The target is the mRNA-degrading endonuclease RelE of the RelBE toxin-antitoxin system, from Actinomycetes.

Target sequence: MSESRTSGPYRVVLSSAAVRSLHKVPPRIAEALVTFAFVALADNPQRRGKRLVAEFAGLWSARRGDYRIIYEIDDEVRVVGIVRVAHRSEAYRAP

Starting binder, a 75-residue minibinder: MSKLEKYYEKHPEAMRKELIGYAKAVDEYLRNPDDARAQNILGMYHVLLIIFREAGMSDEEIRKKLDEVRKEVKQ

Computed backbone of the complex, before any changes:
């Protein structure tokens, strides 16, 4: 029997695309976004963001200032996969 | 394997001199490899090192920043 709250935080991983998107962000902002992802999202990814719909179904978005972290949650293995980071004006562009 | 680890294989002096916080995160991970918190702190350092180096920060600035981040995430 495995309870999600008793396993500790989610494991956070970034795709190479997510890392590349962070290079377009000022370093001080990128530091804050990365720390938020590995700490706050790891603690409770469902409460820290919201589920996306339509062509982005299956993804989640968390807001930090003018930036959005787009991620997916795998509750079976307790992993948060960071898909990309983007300014709010570009975060929800079609694939 | 992260591109950061490949970088430091070619630059061992940078690893020894600049990455005390990273070395501590590696040690914590090795003691608790299944602990998600230890995994996350190590992963965070890997990503931050890549970002800061690509932004042109000096090794000294990177080390100082990573130590500050480590202190912020510790209980």
């Amino acid at each position: 029997m495995s309870e999600s709250r008793t396993s500790g935080p989610y494991r956070v991983v970034l795709s190479s695309a997510a890392v590349r998107s962070l290079h377009k962000v000022p370093p001080r902002i990128a530091e804050a976004l990365v720390t938020f992802a590995f700490v706050a999202l790891a603690d409770n990814p469902q409460r820290r963001g919201k589920r996306l719909v339509a062509e982005f179904a299956g993804l989640w978005s968390a807001r930090r200032g003018d930036y959005r972290i787009i991620y997916e949650i795998d509750d079976e293995v307790r992993v948060v996969g960071i898909v990309r980071v983007a300014h709010r004006s570009e975060a929800y562009r079609a694939p | 394997m992260s591109k950061l680890e490949k970088y430091y294989e070619k630059h061992p002096e940078a690893m020894r001199k600049e990455l005390i916080g990273y070395a501590k995160a590696v040690d914590e991970y090795l003691r608790n490899p299944d602990d998600a918190r230890a995994q996350n702190i190590l992963g965070m350092y890997h990503v931050l090192l890549i970002i800061f180096r690509e932004a042109g920060m000096s090794d000294e600035e990177i080390r100082k920043k990573l130590d500050e981040v480590r202190k912020e995430v510790k209980q």

The structures and the binding effects here are all computed, not measured, so "ranks better" means only "is predicted to bind better".

Suppose the first mutant carries two edits that face the same target residue: F52Y on helix 4 and V69I on helix 5. What happens? It ranks better than the starting design and becomes the parent sequence. F52 rests against the target's E31; Y52 still does, and adds a hydrogen bond to it. I69 keeps the contact with E31 that V69 had. Nearby, the binder's E54 gains a hydrogen bond to the target's H23. A likely reason is that tyrosine keeps the aromatic ring while bringing a hydroxyl that suits a charged partner, though the two edits arrive together and can't be credited separately.

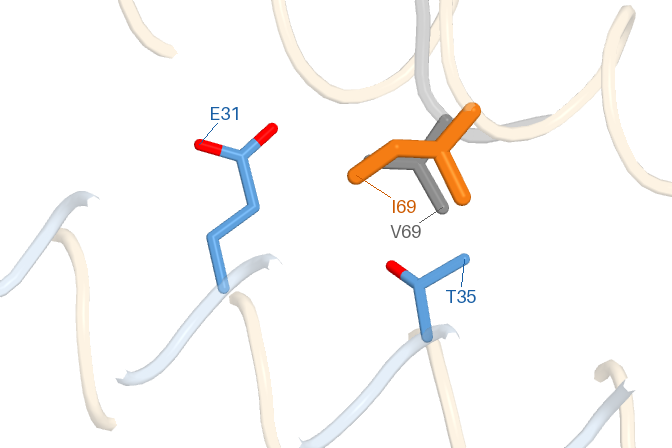
Close-up of V69I, with the old side chain in gray, the new one in orange and the target's E31 and T35 in blue. The close-ups each come from a single predicted structure, whose polar contacts are dashed; some don't hold up in repeat predictions, and the text doesn't count them.

Can edits matter if they never meet the target? The next mutant carries I20G at helix 2, G21P in the loop beside it, and Y45L on helix 4, and none of the three positions has a steady target contact before or after. It ranks far better, and all three edits are carried forward. The contacts don't explain this. The binder's V73 now lies against the target's V39, but N40 loses its contact with V12, Y52 keeps its hydrogen bond to E31 but no longer rests on it, and E54 loses its bond to H23. Perhaps the gain lies in the binder's own fold, since glycine loosens a backbone and proline stiffens it.

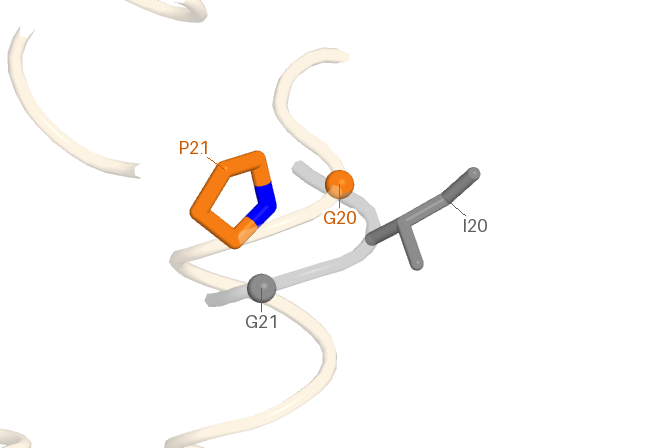
Close-up of I20G and G21P, with no target residue near enough to be drawn.

What if two positions near the start of helix 4 change character, with R37I trading charge for a nonpolar side chain and N40R trading a small polar one for a long charged one? This mutant ranks far worse, so the parent sequence stands. In the parent, R37 makes only slight contact with the target's P9. N40 does much more: its side chain hydrogen-bonds to the backbone of the target's Y10 and V12 and lies against F38. The mutant's predicted placement is too uncertain for its new contacts to be read. One plausible reason is that arginine is too large to stand in for asparagine, but R37I may share the blame.

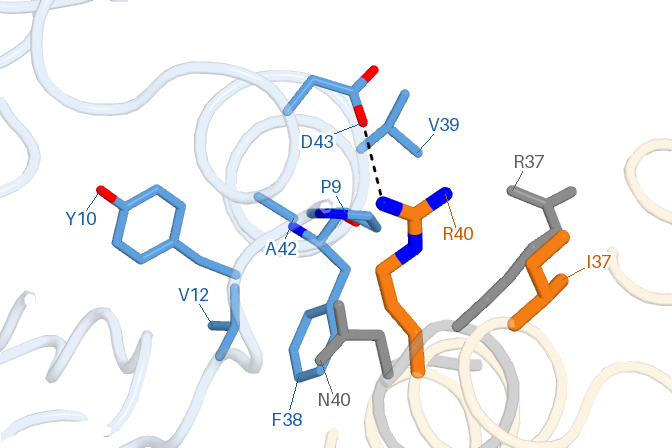
Close-up of R37I and N40R, near the target's P9, Y10, V12 and F38.

The target offers a positive charge at R11. Should a binder answer it with a negative one? Try Q39E, along with I50T further down helix 4. The mutant ranks worse and is set aside. Yet E39 does form a salt bridge with R11, where Q39 had a hydrogen bond, and T50 gains a hydrogen bond to the target's H23, which I50 only grazed. E54 bonds to H23 as well. Against that, the binder's I51 leaves L22 and rests on H23 instead. Losing a nonpolar partner for I51 may be part of the cost, but the contacts give no full account.

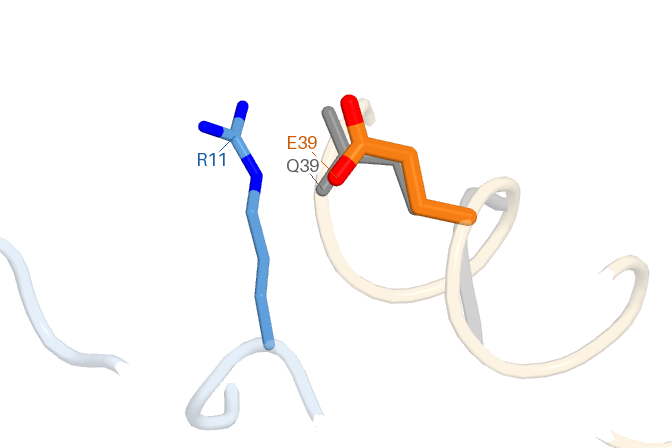
Close-up of Q39E, beside the target's R11.

Would a long, charged side chain find useful work near the end of helix 4? The mutant carries A55R there, with E54I next door and I69L on helix 5. It ranks far worse, and the parent sequence is kept. R55 does find partners: it hydrogen-bonds to the backbone of the target's L22, H23 and V25 and lies on P27, which A55 only brushed. I54 stays against H23, as E54 did. Elsewhere, L69 gives up E31 for a faint touch on T35, I51 loses A30, and V73 loses V39, while Y52 regains its contact with E31. The new hydrogen bonds apparently don't repay the lost nonpolar contacts, though no single edit can be held responsible.

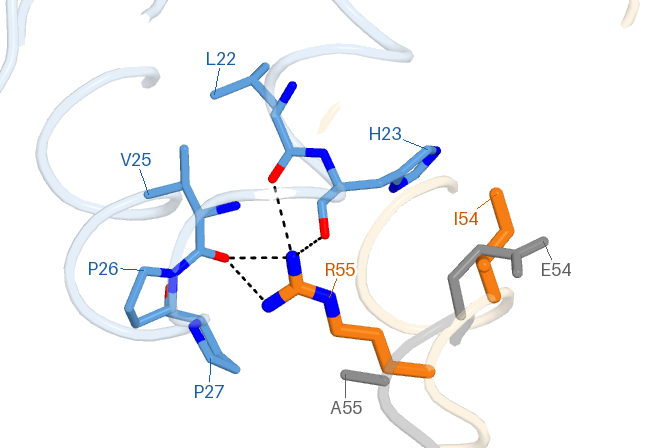
Close-up of E54I and A55R, near the target's L22, H23, V25, P26 and P27.

Now take I69L again, this time with V73E, which puts a negative charge near the end of helix 5. How does the pair fare? It ranks worse, and neither edit is kept. L69 holds the same contact with the target's E31 that I69 has. At 73 the change is plain: V73 lies against the target's V39, and E73 has no steady target contact at all. A charged side chain is a poor match for a nonpolar valine, which probably accounts for some of the drop.

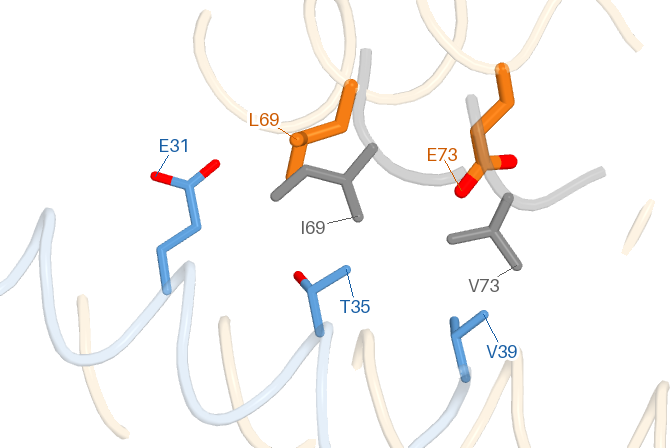
Close-up of I69L and V73E, near the target's E31, T35 and V39.

The target's E31 is negative, so why not place a lysine opposite it? L48K does so from the middle of helix 4, and I69Y accompanies it on helix 5. This mutant ranks far worse, and the parent sequence remains. K48 still rests on E31 and V34, and it adds a salt bridge with E31 and a hydrogen bond to T35. But the whole pose shifts. The binder's K65 loses its own salt bridge with E31, Y69 finds no steady partner, I51 trades L22 for P27, and V73 loses V39. Y52 and A55 pick up contacts with E31 and P27. One reading is that the new charge pair merely replaces an old one while nonpolar contacts suffer.

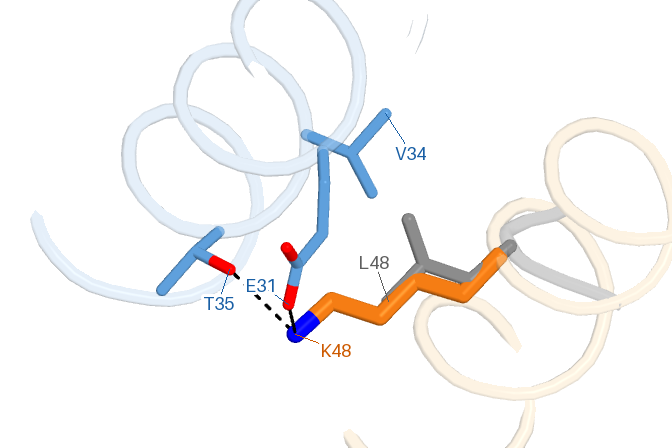
Close-up of L48K, near the target's E31, V34 and T35.

If charge is one option at 48, is sheer size another? The mutant has L48W, with I69L once more. It ranks far worse, and both edits are dropped. W48 touches the same two target residues as L48, E31 and V34, so the larger ring system wins no new partner. Again the pose shifts: L69 has only a faint touch on T35 in place of E31, and V73 loses V39. Tryptophan's bulk may be hard to seat here without moving the helix, but I69L is present too.

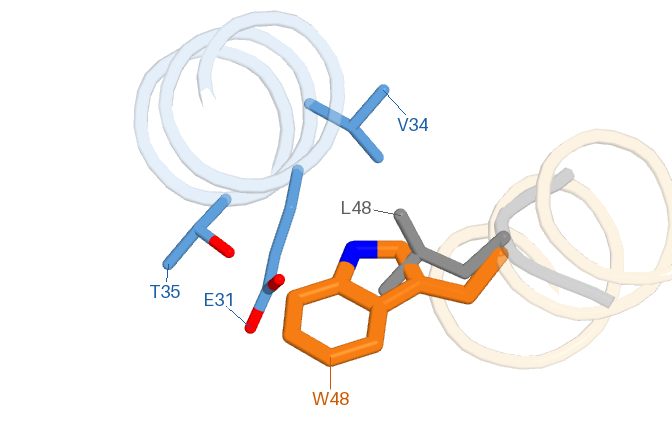
Close-up of L48W, near the target's E31, V34 and T35.

What does a very mild change do? V47I adds one carbon in the middle of helix 4, and E54I swaps a charged side chain for a nonpolar one. The mutant ranks about the same as the parent sequence, which is kept. I47 touches what V47 touches, the target's L14, V34 and F38. I54 stays against H23, just as E54 does, and A55 now settles on P27. Valine and isoleucine are both nonpolar and close in size, which fits so small an effect, although two opposing effects could also cancel.

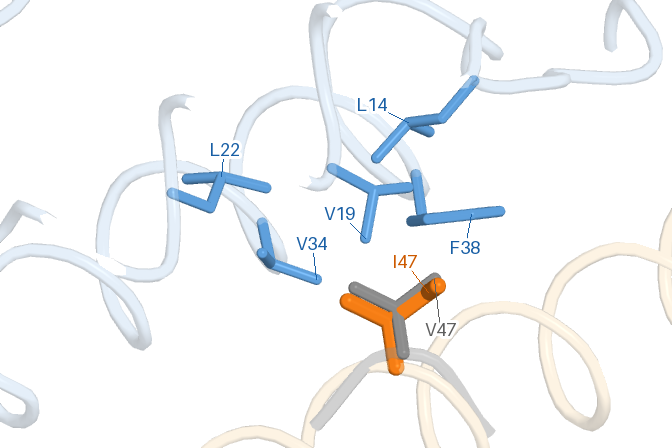
Close-up of V47I, near the target's L14, V19, L22, V34 and F38.

M44 lies against the target's T35 and F38. Does a larger aromatic do better there? The mutant pairs M44W with E5Q, on helix 1 and away from the target. It ranks far worse, so M44 stays. On contacts alone one might expect the opposite: W44 keeps T35 and F38, adds V34, and hydrogen-bonds to T35, while A55 gains P27. The contacts therefore don't explain the fall. Tryptophan's rigid bulk may carry a cost that a contact list doesn't show.

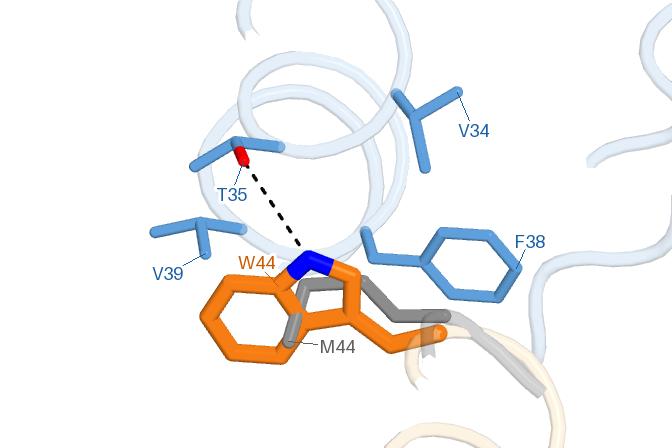
Close-up of M44W, near the target's V34, T35, F38 and V39.

Position 48 has seen something charged and something big. What about something smaller? Here L48V comes with E54Y. The mutant ranks about the same, and the parent sequence is retained. The shorter V48 keeps the target's E31 but loses V34. Y54 holds on to H23. Around them, I51 gains P27, and Y52 rests on both P27 and E31. The added contacts may offset what the smaller side chain gives up, but with two edits that remains a guess.

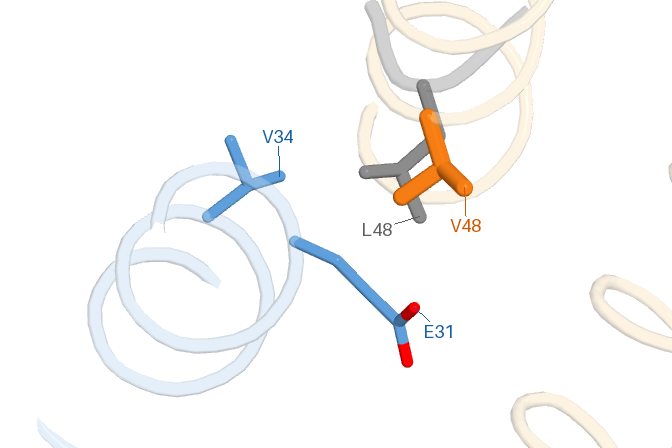
Close-up of L48V, near the target's E31 and V34.

Asparagine at 40 bonds to the target's backbone but also lies against F38. Could a purely nonpolar side chain serve? The mutant tests N40V together with V73S on helix 5. It ranks far worse, and neither edit goes forward. The predicted placement is again too unsure for new contacts to be read. What can be said is that valine has no polar group with which to replace N40's hydrogen bonds to the backbone of Y10 and V12. Serine, for its part, is a more polar neighbor for the target's V39 than valine, so either edit could be costly.

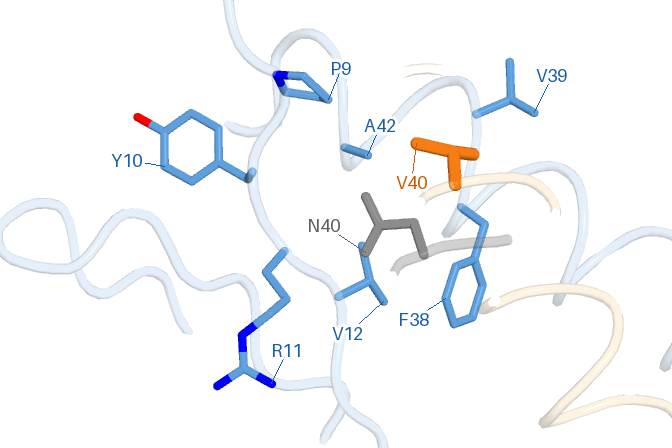
Close-up of N40V, near the target's P9, Y10, R11, V12 and F38.

Consider two more positions with no steady target contact: H11K in a loop near the start of the binder, and K17R on helix 2. Do they change anything? Yes: this mutant ranks better, and both edits join the parent sequence. Neither K11 nor R17 touches the target. The visible differences are nearby and beyond. The binder's E9, two residues before K11, now forms a salt bridge with the target's R11 and rests on V13, and A55 settles on P27. Opposite charges suit E9 and R11 well, but how the edits bring them together isn't clear from the contacts.

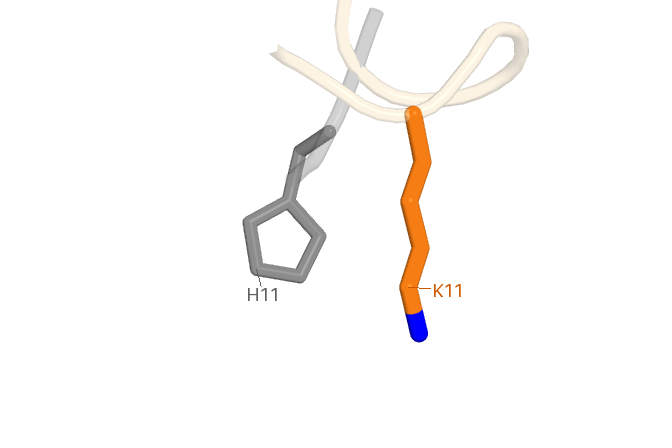
Close-up of H11K, with the old binder laid onto the new pose and no target residue near enough to be drawn.

What if position 37 turns negative, with R37D, while G43A adds a methyl group on the same helix? The mutant ranks worse, and the parent sequence stays. On paper D37 looks useful: it forms a salt bridge with the target's R5 and lies on P9, where R37 made only slight contact. A43 rests on F38, which G43 hardly reached, and the binder's K3 gains E72. The one listed loss is Q39's contact with R11. That seems little to set against the gains, so the result is largely unexplained.

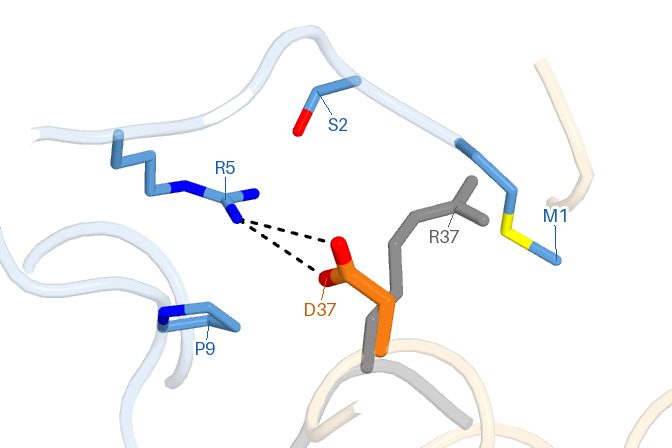
Close-up of R37D, near the target's M1, S2, R5 and P9.

Glycine at 43 leaves room beside the target's F38. Should a tryptophan fill it? G43W does that, and V73M lengthens the nonpolar side chain on helix 5. The mutant ranks far worse and is set aside. W43 does rest on F38, and M73 keeps V39. Y7 gains I82, and the target's R11 receives hydrogen bonds from D34's backbone and from Q39. But E9 loses both its salt bridge with R11 and its contact with V13, and V47 loses L14. Perhaps the large side chain disturbs its surroundings more than it helps.

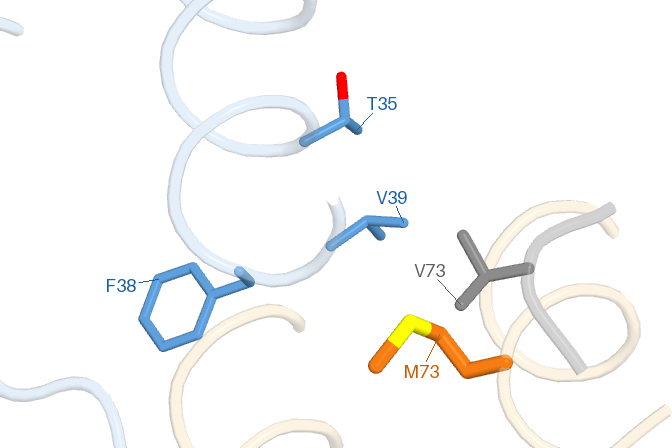
Close-up of V73M, near the target's T35, F38 and V39.

How much can one hydroxyl matter? Y7F removes it from a loop tyrosine, while Y29F and D35S change two positions without steady target contact. The mutant ranks far worse, and Y7 is kept. F7 still touches the target's V13, L14, S15, E72 and G81, exactly as Y7 does. What disappears is the hydrogen bond to E72. Q39 gains one to R11. Phenylalanine has no hydroxyl to offer a charged glutamate, a fair partial reason, though the two companion edits could contribute.

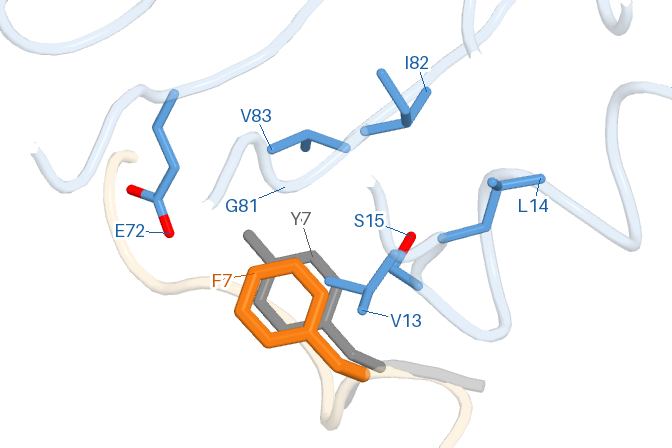
Close-up of Y7F, near the target's V13, L14, S15, E72 and G81.

Do Q39E and G43W fare any better in each other's company? This mutant ranks worse, and the parent sequence holds. E39 again forms a salt bridge with the target's R11, and W43 rests on V13 and F38. D34's backbone also bonds to R11. Meanwhile E9 loses both R11 and V13, and K6 loses its salt bridge with E72. The new charge pair may simply stand in for E9's, leaving little net gain.

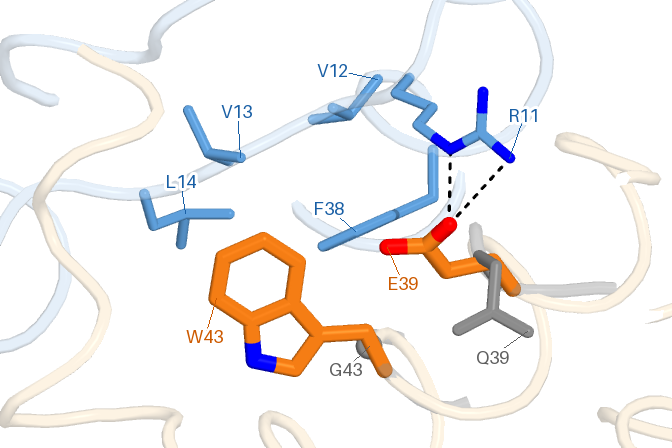
Close-up of Q39E and G43W, near the target's R11, V12, V13, L14 and F38.

Y7F returns, now with M44F, a smaller aromatic than tryptophan at that position. Does the combination work? It ranks far worse, and both edits are left behind. F44 lies against the target's V34, T35 and F38, one more residue than M44. This time, however, F7 has no steady target contact. K6 loses E72, Y8 loses its backbone-to-backbone hydrogen bond with L14, and E9 loses R11. Such broad losses around the first loop fit the result, and the missing hydroxyl may again play a part.

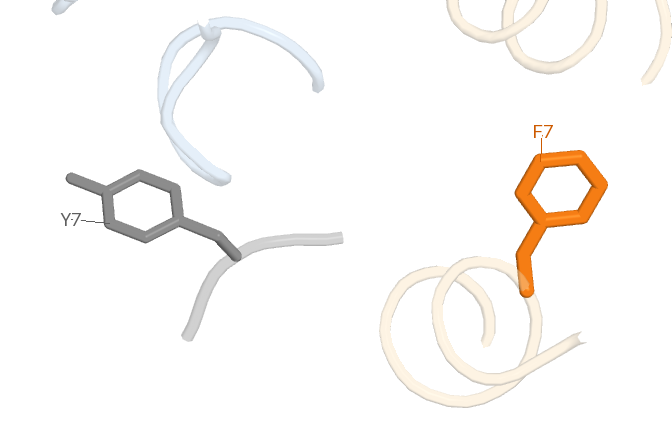
Close-up of Y7F, with the old binder laid onto the new pose and no target residue near enough to be drawn.

What if polarity is swapped at two contact positions, with M44Q making one more polar and K65L removing the other's charge, while G43A adds its methyl group? The mutant ranks far worse, and the parent sequence is unchanged. Q44 hydrogen-bonds to the target's T35 and stays on F38, and A43 reaches F38 too. But L65 has no steady contact where K65 has a salt bridge with E31. Q39, V47 and V73 lose R11, L14 and V39, while Y7 gains I82. Leucine can't replace a charge pair, which probably explains some of the fall.

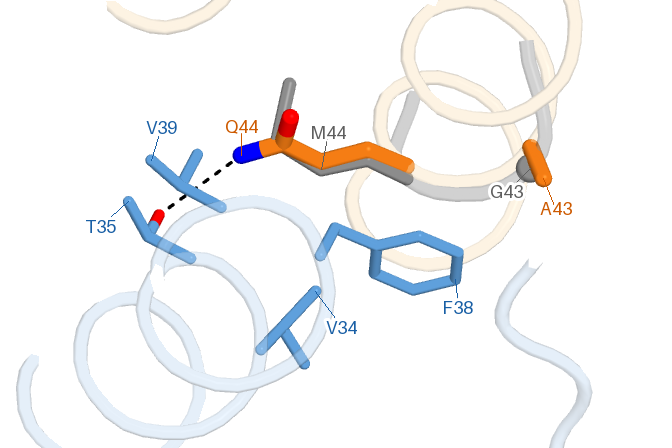
Close-up of G43A and M44Q, near the target's V34, T35, F38 and V39.

Which sequence, then, comes out best? It is the mutant that added H11K and K17R to F52Y, V69I, I20G, G21P and Y45L. It ranks far better than the starting design, and its interface is predicted with confidence.

Best design: MSKLEKYYEKKPEAMRRELGPYAKAVDEYLRNPDDARAQNILGMLHVLLIIYREAGMSDEEIRKKLDEIRKEVKQ

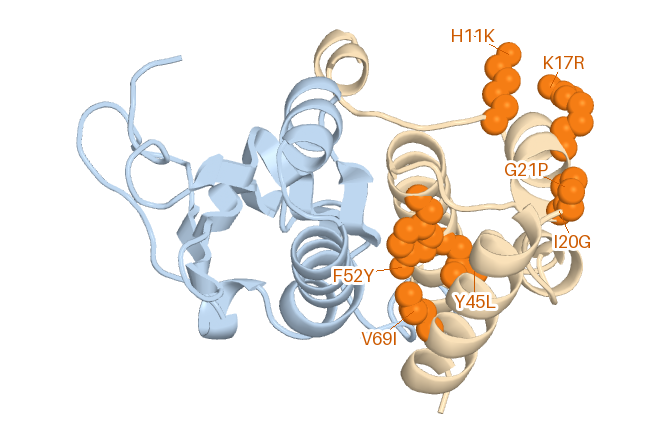
The whole complex, target in pale blue and binder in pale orange, with the side chains that differ from the start as orange spheres.

So what does this target want from a binder? The predictions favor a nonpolar stripe on helix 4, with M44, V47, L48 and I51 against the target's L14, L22, A30, V34 and F38. M44 deserves respect: mutants with tryptophan, phenylalanine or glutamine there all rank far worse, even when contacts increase. Position 47 seems to accept valine or isoleucine. At 48, leucine or valine looks acceptable, while lysine and tryptophan appear only in mutants that rank far worse.

Polar groups are favored at particular spots. N40 reaches the target's backbone, and neither arginine nor valine appears in a successful mutant there. Y7 combines ring contacts with a hydrogen bond to E72, and both mutants that lose its hydroxyl rank far worse. Around E31, Y52 and K65 supply a hydrogen bond and a salt bridge. E9 answers R11 and K6 answers E72. An extra charge pair is no guarantee, though: Q39E, L48K and R37D each form one in mutants that rank worse or far worse.

On helix 5, I69 and V73 are the favored nonpolar residues, against E31 and V39. Glutamate, serine and methionine at 73 all come in mutants that rank lower, as do leucine and tyrosine at 69. Small residues look sensible at 43 and 55, where larger ones bring no predicted benefit; even alanine at 43 appears only in losing company. Position 54 seems more forgiving, since isoleucine and tyrosine each appear in a mutant that ranks about the same.

Almost all of these edits were tried in company, so most lessons about single positions remain provisional. The predictions also favor looking beyond the interface: five of the seven edits in the best design sit where the binder has no steady contact with the target.